Side-chain swaps in an antibody Fv against a Fusobacterium helix-turn-helix protein

The target, from a Fusobacterium helix-turn-helix type 11 domain-containing protein, has the sequence: MVSTNSEIILSEIDGAKKKNIEIIEKLKELNITKQNSKKLIELFKSKEKVSCASLANYLDISERTANRLLLKLEENNLAISDLVKINRGRPKKLYKFSF

The starting antibody Fv is: VH: EVQLVESGGGLVQPGGSLRLSCAASGFTINDYSMNWVRQAPGKGLEWVGEIEPWFLGGTTHYAESVKGRFTISRDDSKNSLYLQMNSLKTEDTAVYYCARLLRVYSVSGFYYSKNAPWGQGTTVTVSS VL: DIVMTQTPLSLSVTPGQPASISCKSSQSLQWLGRYTFLNWVLQKPGQSPQRLIYEVSKRSSGVPDRFSGSGSGTDFTLKISRVEAEDVGVYYCMQTLDDPTFGQGTKLEIK

The two are predicted to dock like this:
């Protein structure tokens, strides 16, 4: 009982679409706009990490709004944070999405 | 296959301006801390400044000797780093290198980069 | 600024003999009790700098195992077990705990 490569690929595409819908619904429950939810999913798919500052820039929102968004995602187990060191000053908080 | 190539050096009079470029290949420049380091004739290495990766806000930092006169920037579409040098002094005469010097470390132990390429340098001469 | 002090400032070594370079930092280079931001850089004659050692003792790709780094806190050492002609150049210690600073450099020559 062996599926063809075409059947496997189509099943994987369908699964990804369902996951995106589920993520958008979760984010909607957290009062995150559909537009911002799509951008967050893009960051998740690219496996990119963000700081408060980089997310604010990416979404074109204030750092205060971005911080509140990231804290809300972390509270709901949709993001994981870490402290990172690169150079001068105190360590910076970096977030990875865990949708 | 990771490479950095500086250009834009030359002869300039004191008080003048010059813009250096650094083209990166084999990696996405915006994802890394990028640095300028200079070496005056017969002297050691001196750090000039840094631009942080985009995901840490892209903030710039400068050595006190160049603060207010030099500006670091980058262009994602050209995968390039820039050093704008204004109000040049004879003390700024040096070979200028772009480099990845810094590593990103985390409390969880995750490492972001181990490569540390340097370019071949471009010479800036500030003289009357 | 974190001051990096190298000794000696020059070495003249017979091929096949060991060499040792000391570097002291004005403050501990340790972060979180886990990481130590001490690097060694070599600039060969007519070439750009290249990193030899990172995190005190880890060799960069392509660096021969005759190069070894050690130390902790504020005191660090680079050793070359058997100096070869290709090892000539200026060796710098560099810290990256804060804005990078370099030692004065140690010029290695062959006798």
């Amino acid at each position: 009982m062996v599926s063809t490569n075409s059947e496997i690929i189509l099943s994987e595409i369908d699964g990804a679409k369902k996951k995106n819908i589920e993520i958008i619904e979760k984010l909607k429950e957290l009062n995150i706009t559909k537009q911002n939810s799509k951008k967050l999913i893009e960051l998740f798919k690219s496996k990119e990490k963000v700081s408060c500052a980089s997310l604010a820039n990416y979404l074109d929102i204030s750092e205060r709004t971005a911080n509140r968004l990231l804290l809300k995602l972390e509270e709901n187990n949709l993001a994981i944070s870490d402290l990172v060191k690169i150079n001068r000053g105190r360590p910076k908080k970096l977030y990875k999405f865990s949708f | 296959e990771v490479q950095l190539v500086e250009s834009g050096g030359g002869l300039v009079q004191p008080g003048g301006s010059l813009r250096l470029s650094c083209a990166a290949s084999g990696f996405t420049i915006n994802d890394y801390s990028m640095n300028w380091v200079r070496q005056a004739p017969g002297k050691g290495l001196e750090w000039v400044g840094e631009i942080e990766p985009w995901f840490l806000g892209g903030t710039t930092h400068y050595a006190e000797s160049v603060k207010g006169r030099f500006t670091i920037s980058r262009d994602d579409s050209k995968n390039s780093l820039y050093l704008q040098m204004n109000s040049l002094k004879t003390e700024d005469t040096a070979v200028y290198y772009c480099a990845r010097l810094l590593r990103v470390y985390s409390v969880s132990g995750f490492y972001y980069s181990k490569n540390a390429p340097w370019g071949q340098g471009t010479t800036v001469t500030v003289s009357s | 600024d974190i001051v990096m002090t190298q000794t000696p400032l020059s070495l003249s070594v017979t091929p096949g003999q060991p060499a040792s370079i000391s570097c002291k930092s004005s403050q501990s280079l340790q972060w979180l009790g886990r990481y130590t931001f001490l690097n060694w850089v070599l600039q060969k004659p007519g070439q750009s700098p290249q990193r030899l050692i990172y995190e005190v003792s880890k060799r960069s790709s392509g660096v021969p195992d005759r190069f070894s780094g050690s130390g902790s806190g504020t005191d660090f050492t680079l050793k070359i077990s058997r100096v070869e002609a290709e090892d000539v150049g200026v060796y710098y210690c560099m810290q990256t705990l804060d804005d990078p600073t370099f030692g004065q450099g140690t010029k290695l020559e062959i006798k």

Binder residues are labelled VH or VL and numbered sequentially along each chain, not by an antibody scheme. All structures and binding changes are computed predictions for each variant, not measurements.

The site centres on a target strand, Asp82 to Val84, and the following loop, which carries Lys85, Ile86, Asn87, Arg88 and Pro91 before entering a strand bearing Lys92 and Leu94. Beside these lie the target's Glu48 to Ser51 loop and a helix carrying Ser54 and Asn57. Each mutant is made from, and compared with, the best design so far, called the reference.

1. VL Trp31Phe shrinks a CDR-L1 ring that rests against target Val84, Lys85 and Pro91. This mutant is predicted to bind the target more loosely, and tryptophan stays. Its pose is too uncertain to show new contacts, but a phenyl ring probably covers less of this patch than the broad indole does.

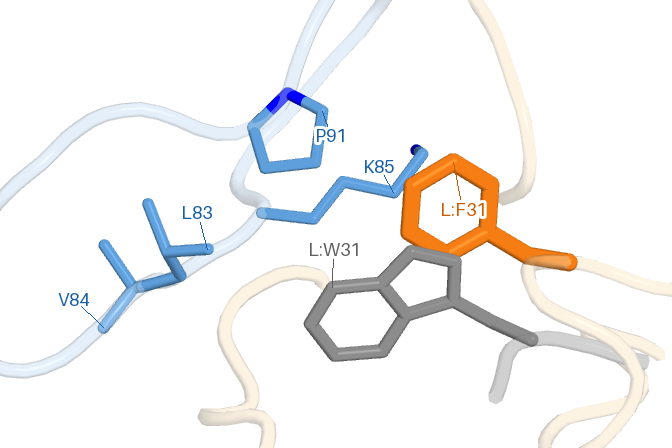
VL Trp31Phe, with the old side chain in gray, the new one in orange, and target Leu83, Val84, Lys85 and Pro91 in blue. In every panel, a dashed line is a polar contact in that particular model; the text counts only contacts that most of the models share.

2. VL Phe37Leu replaces a CDR-L1 ring that only grazes target Lys85. With the swap applied, predicted binding is about maintained, and the reference is unchanged. The leucine cannot be placed reliably, although the result suggests that so marginal a contact does not require an aromatic ring.

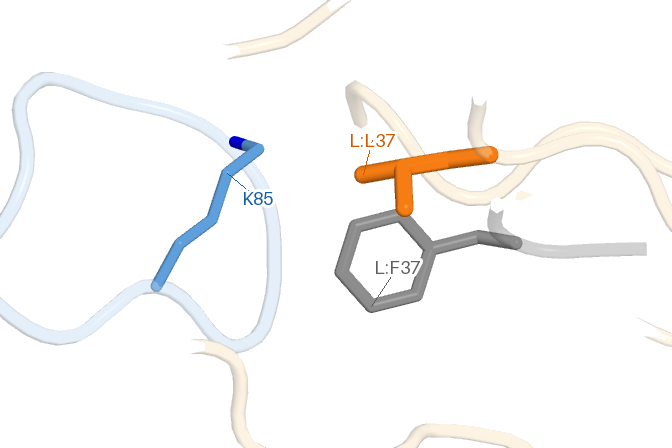
VL Phe37Leu beside target Lys85.

3. VH Ser106Gly removes a CDR-H3 side chain that hydrogen-bonds to target Asp82 and lies against Val84. Once glycine is introduced, the modelled interaction persists essentially unaltered, and serine is retained. No dependable structure is available, but the hydroxyl seems to add little, perhaps because VH Ser108 also bonds to target Asp82.

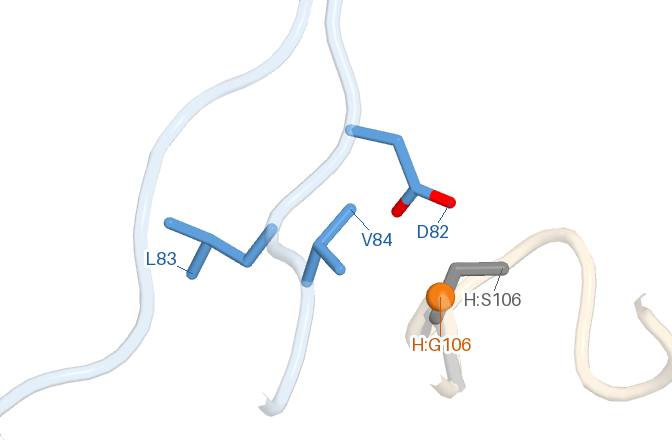
VH Ser106Gly with target Asp82, Leu83 and Val84.

4. VH Pro53Phe puts a large aromatic group in place of a CDR-H2 proline that contacts target Ile86. The mutant is computed to be the weaker binder and is set aside. Its geometry is uncertain. Proline restricts the backbone, so the swap may loosen the loop, or the new ring may simply lack room.

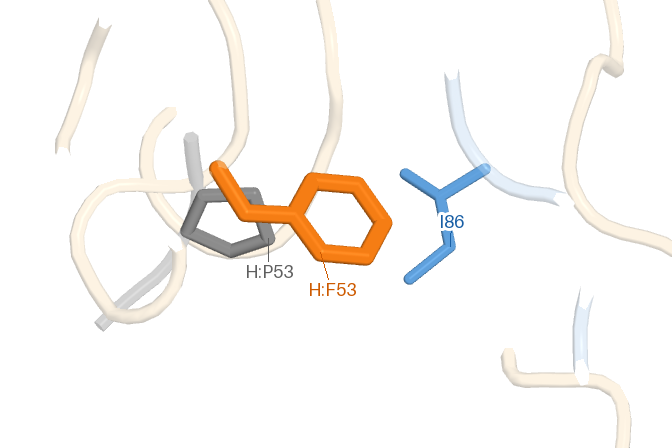
VH Pro53Phe next to target Ile86.

5. VH Leu102Ala trims a CDR-H3 side chain that lies against target Ile86 and Asn87. The Fv is expected to bind much as before, and the reference keeps leucine. Alanine still meets Asn87 but no longer reaches Ile86, which suggests that this particular hydrophobic contact contributes little.

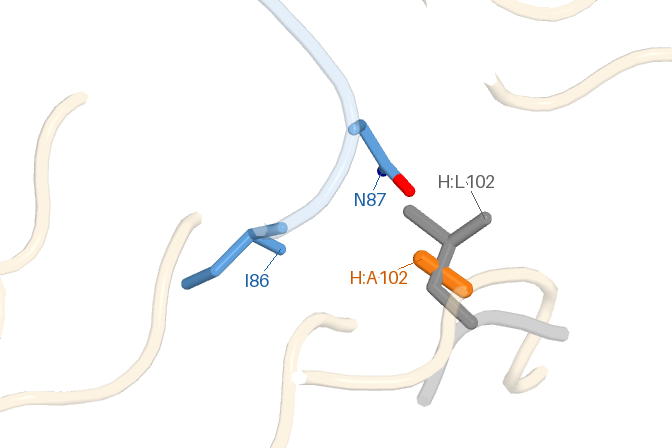
VH Leu102Ala with target Ile86 and Asn87.

6. VH Asp31Arg reverses the charge of a CDR-H1 residue that has no consistent contact with the target. This mutant is predicted to bind more tightly and becomes the reference. The arginine forms a salt bridge with target Glu48. The likely explanation combines reach and charge: a long, positive side chain can pair with a carboxylate that aspartate would, if anything, repel.

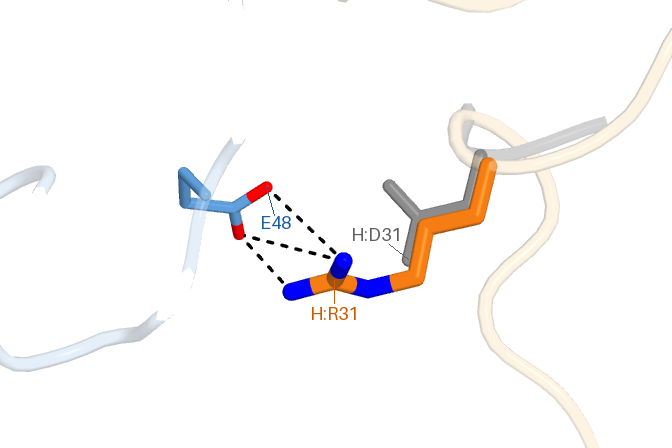
VH Asp31Arg and target Glu48.

7. VH Glu52Asn shortens and neutralizes a CDR-H2 residue that contacts target Ile86 and forms a salt bridge with Lys92. With asparagine in place, predicted binding is reduced, so glutamate stays. The new contacts cannot be assigned with confidence, but an amide cannot form an ion pair, and loss of the bridge is a plausible cause.

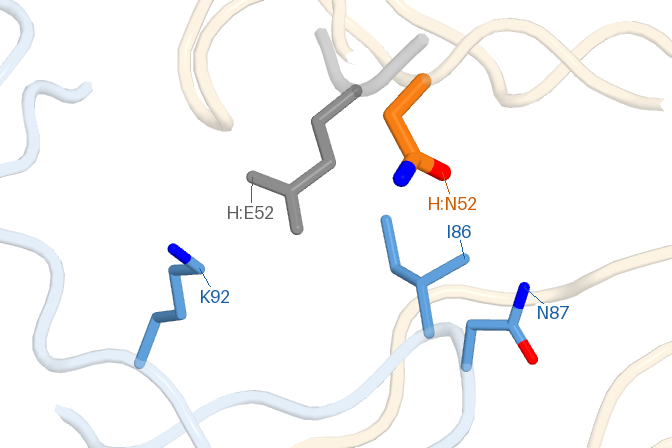
VH Glu52Asn among target Ile86, Asn87 and Lys92.

8. VL Trp31Glu substitutes an acid for the indole, which in the current reference lies against target Lys85 and Pro91. Once it is introduced, the modelled interaction weakens, and the swap is dropped. No trustworthy pose emerges. Any attraction to the lysine's charge apparently fails to replace a broad surface against the proline ring and the lysine's hydrocarbon stem.

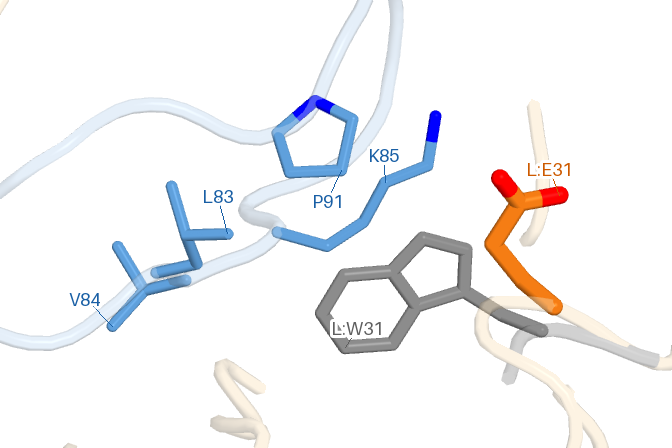
VL Trp31Glu with target Leu83, Val84, Lys85 and Pro91.

9. VH Arg31Trp exchanges the arginine paired with target Glu48 for a bulky, neutral ring. The mutant is computed to be by far the weaker binder, and arginine remains. Where the indole would sit is unclear. It cannot preserve the salt bridge, and its rigid bulk may carry a further cost.

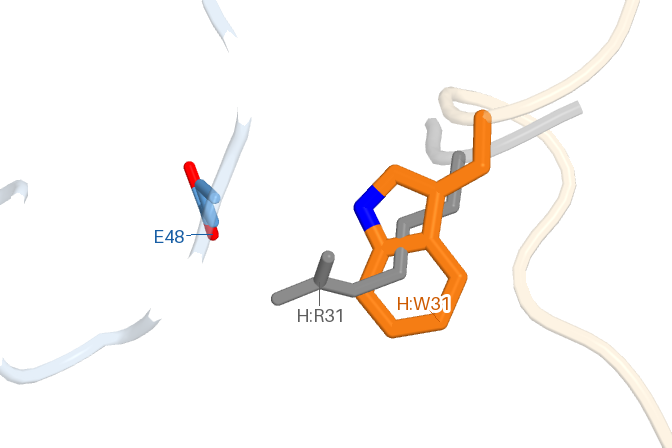
VH Arg31Trp near target Glu48.

10. VH Arg31Ser replaces the same partner of target Glu48 with a small polar residue. The Fv is now expected to bind less readily, and the reference stands. This pose is also unresolved, but serine is unlikely to crowd anything. Since aspartate, tryptophan and serine all fall short of arginine, the ion pair is probably what matters here.

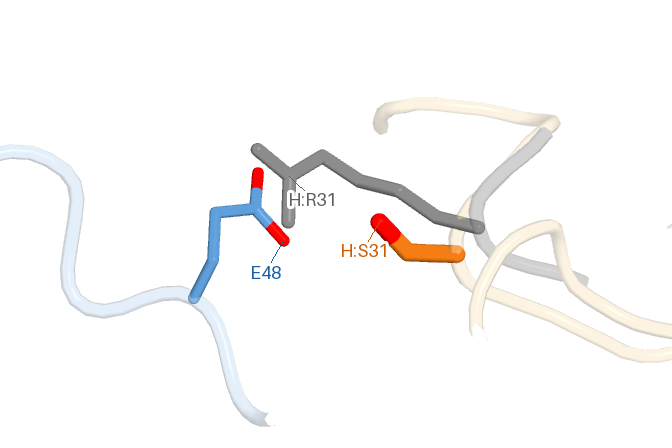
VH Arg31Ser near target Glu48.

11. VH Ser106Arg places a long cation where serine bonds to target Asp82 and touches Val84. This mutant is predicted to bind much more loosely and is discarded. It yields no reliable pose, so there is no evidence of a salt bridge to Asp82. Because glycine is tolerated here, crowding against the target strand is a likelier cause than loss of the hydroxyl.

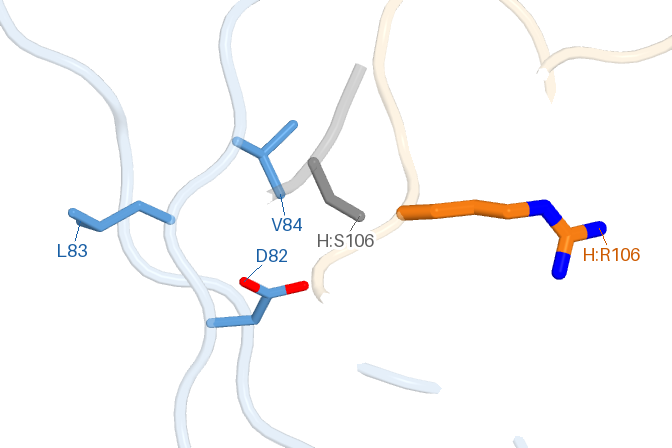
VH Ser106Arg laid onto the earlier design's pose, with target Asp82, Leu83 and Val84.

12. VH Leu56Arg alters a CDR-H2 leucine that nestles against target Ile86 and Lys92 and makes a backbone hydrogen bond to that lysine. With the swap applied, predicted binding is greatly reduced, and leucine is kept. The resulting arrangement is uncertain, but arginine would plausibly disturb nonpolar packing while bringing a positive charge close to Lys92.

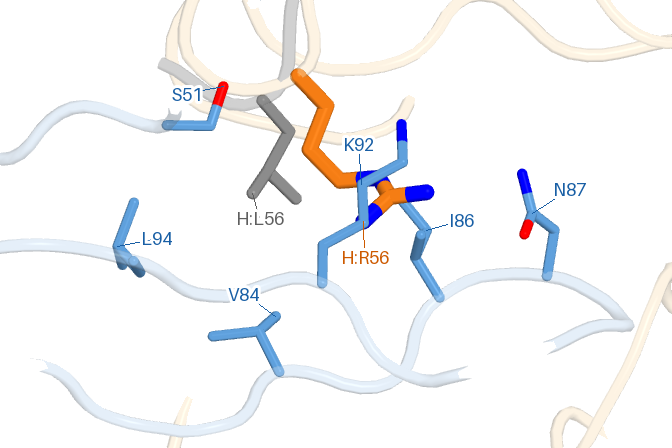
VH Leu56Arg laid onto the earlier design's pose, with target Ser51, Val84, Ile86, Asn87, Lys92 and Leu94.

13. VH Arg103Asn removes a positive charge from a CDR-H3 position that just brushes target Lys85 and Ile86. Once asparagine is introduced, the modelled interaction strengthens, and this mutant becomes the reference. Asparagine touches the same residues just as lightly, and a backbone hydrogen bond from VH Val107 to target Asp82 is lost, so the contacts do not explain the gain. Less repulsion from the basic target loop is one possibility.

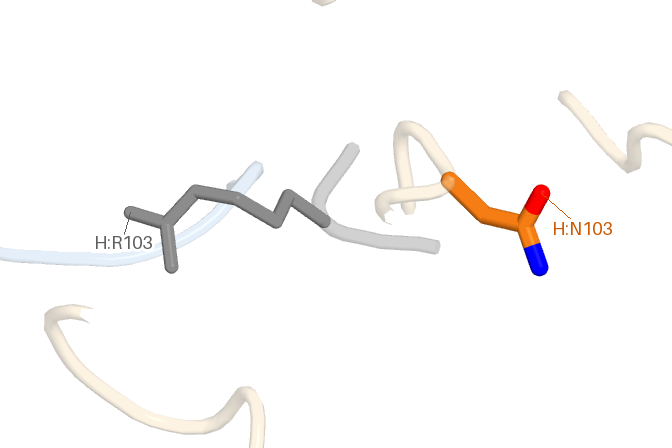
VH Arg103Asn, with the old binder laid onto the new pose and no target residue near enough to draw.

14. VL Trp31Tyr puts a phenol in place of the indole lying against target Lys85 and Pro91. The mutant is computed to be much the weaker binder and is not carried forward. Tyrosine keeps the Pro91 contact but loses Lys85. In addition, VL Leu97 no longer rests against target Lys85, nor VL Asp98 against target Arg88. Together with the phenylalanine and glutamate results, this suggests that the full indole is needed to span the patch and may help seat the neighbouring CDR-L3.

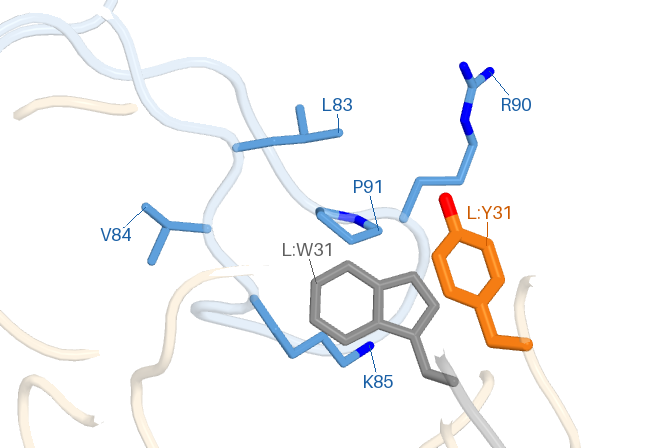
VL Trp31Tyr with target Leu83, Val84, Lys85, Arg90 and Pro91.

15. VL Leu97Tyr enlarges a CDR-L3 residue that lies against target Lys85 and makes a backbone hydrogen bond to it. The Fv is now expected to bind more readily, and tyrosine joins the reference. The contacts are of the same kinds as before, so they give no direct explanation. A flat ring may offer the lysine side chain a better surface than branched leucine does.

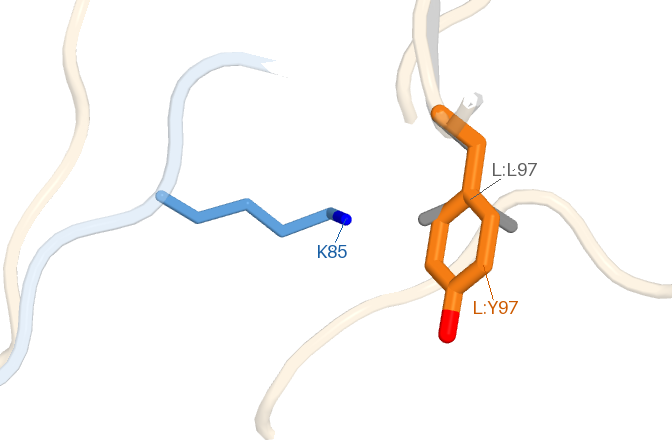
VL Leu97Tyr beside target Lys85.

16. VL Pro100Ile replaces a CDR-L3 proline in glancing contact with target Asn87. This mutant is predicted to bind more tightly and becomes the reference. Isoleucine itself still only skims Asn87, but the surroundings shift. VH Glu50 comes against target Asn87, and backbone hydrogen bonds appear from VL Asp99 to Asn87 and from VH Tyr62 to target Arg88. Meanwhile, VH Ser33, Pro53 and Leu56 lose their packing with target Ile86. The benefit therefore seems indirect, perhaps because a backbone freed from proline lets the target loop settle differently.

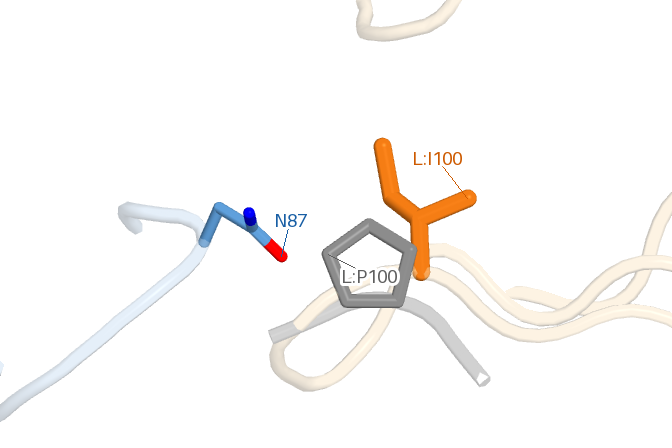
VL Pro100Ile beside target Asn87.

17. VH Phe55Ser removes a CDR-H2 ring that rests on target Leu94, at a position whose backbone hydrogen-bonds to target Ser51 and Ser54. With serine in place, predicted binding is reduced, and phenylalanine stays. Those backbone bonds survive, but the Leu94 contact disappears. Nearby, VH Trp54 gains contact with target Tyr58, while VH Gly57 loses its backbone hydrogen bond to target Asn57. The ring's hydrophobic packing probably supplies something that the surviving bonds cannot.

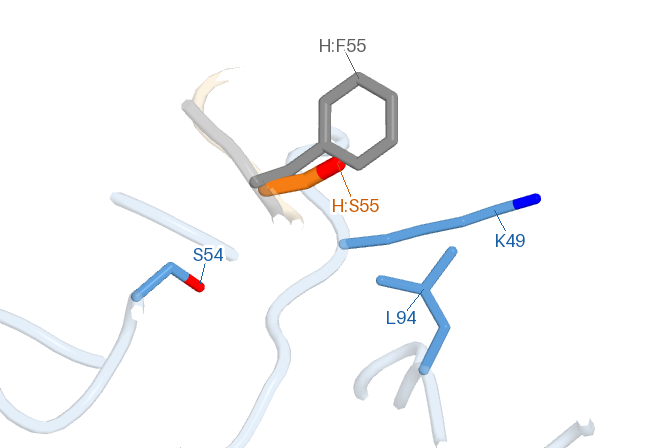
VH Phe55Ser with target Lys49, Ser54 and Leu94.

The best design of the series carries VH Asp31Arg/Arg103Asn and VL Leu97Tyr/Pro100Ile. It is predicted to bind far better than the starting Fv, and its interface is modelled with confidence.

Its sequence is: VH: EVQLVESGGGLVQPGGSLRLSCAASGFTINRYSMNWVRQAPGKGLEWVGEIEPWFLGGTTHYAESVKGRFTISRDDSKNSLYLQMNSLKTEDTAVYYCARLLNVYSVSGFYYSKNAPWGQGTTVTVSS VL: DIVMTQTPLSLSVTPGQPASISCKSSQSLQWLGRYTFLNWVLQKPGQSPQRLIYEVSKRSSGVPDRFSGSGSGTDFTLKISRVEAEDVGVYYCMQTYDDITFGQGTKLEIK

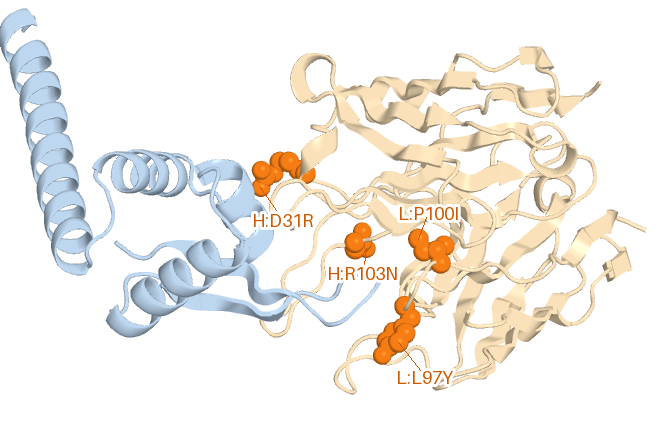
The whole final complex, with the target in pale blue, the binder in pale orange, and side chains that differ from the start as orange spheres.

Against this target, the predictions favor a binder that combines backbone pairing with well-placed charges. VH Tyr105 and Val107 pair with the main chain of target Lys85 and Leu83, and VH Phe55 pairs with that of target Ser51. Around this scaffold, the preferred side chains are a long cation at VH 31 for target Glu48 and an acid at VH 52 for target Lys92. VL Asp99 likewise bridges to target Arg88, although no swap tests its contribution.

For packing, the predictions favor tryptophan at VL 31 across target Lys85 and Pro91, tyrosine at VL 97 against Lys85, phenylalanine at VH 55 on target Leu94, and leucine at VH 56 beside target Lys92. They also prefer proline at VH 53, neutral asparagine at VH 103 and isoleucine at VL 100, all of which make little direct contact in the final model and may act through loop shape or charge. VL 37, VH 102 and VH 106 each tolerate a smaller residue, without predicted gain. The changes to avoid are shrinking the aromatic rings at VL 31 and VH 55, giving up the salt bridges at VH 31 and VH 52, and placing arginine at VH 56 or VH 106, even though a target acid lies next to the latter.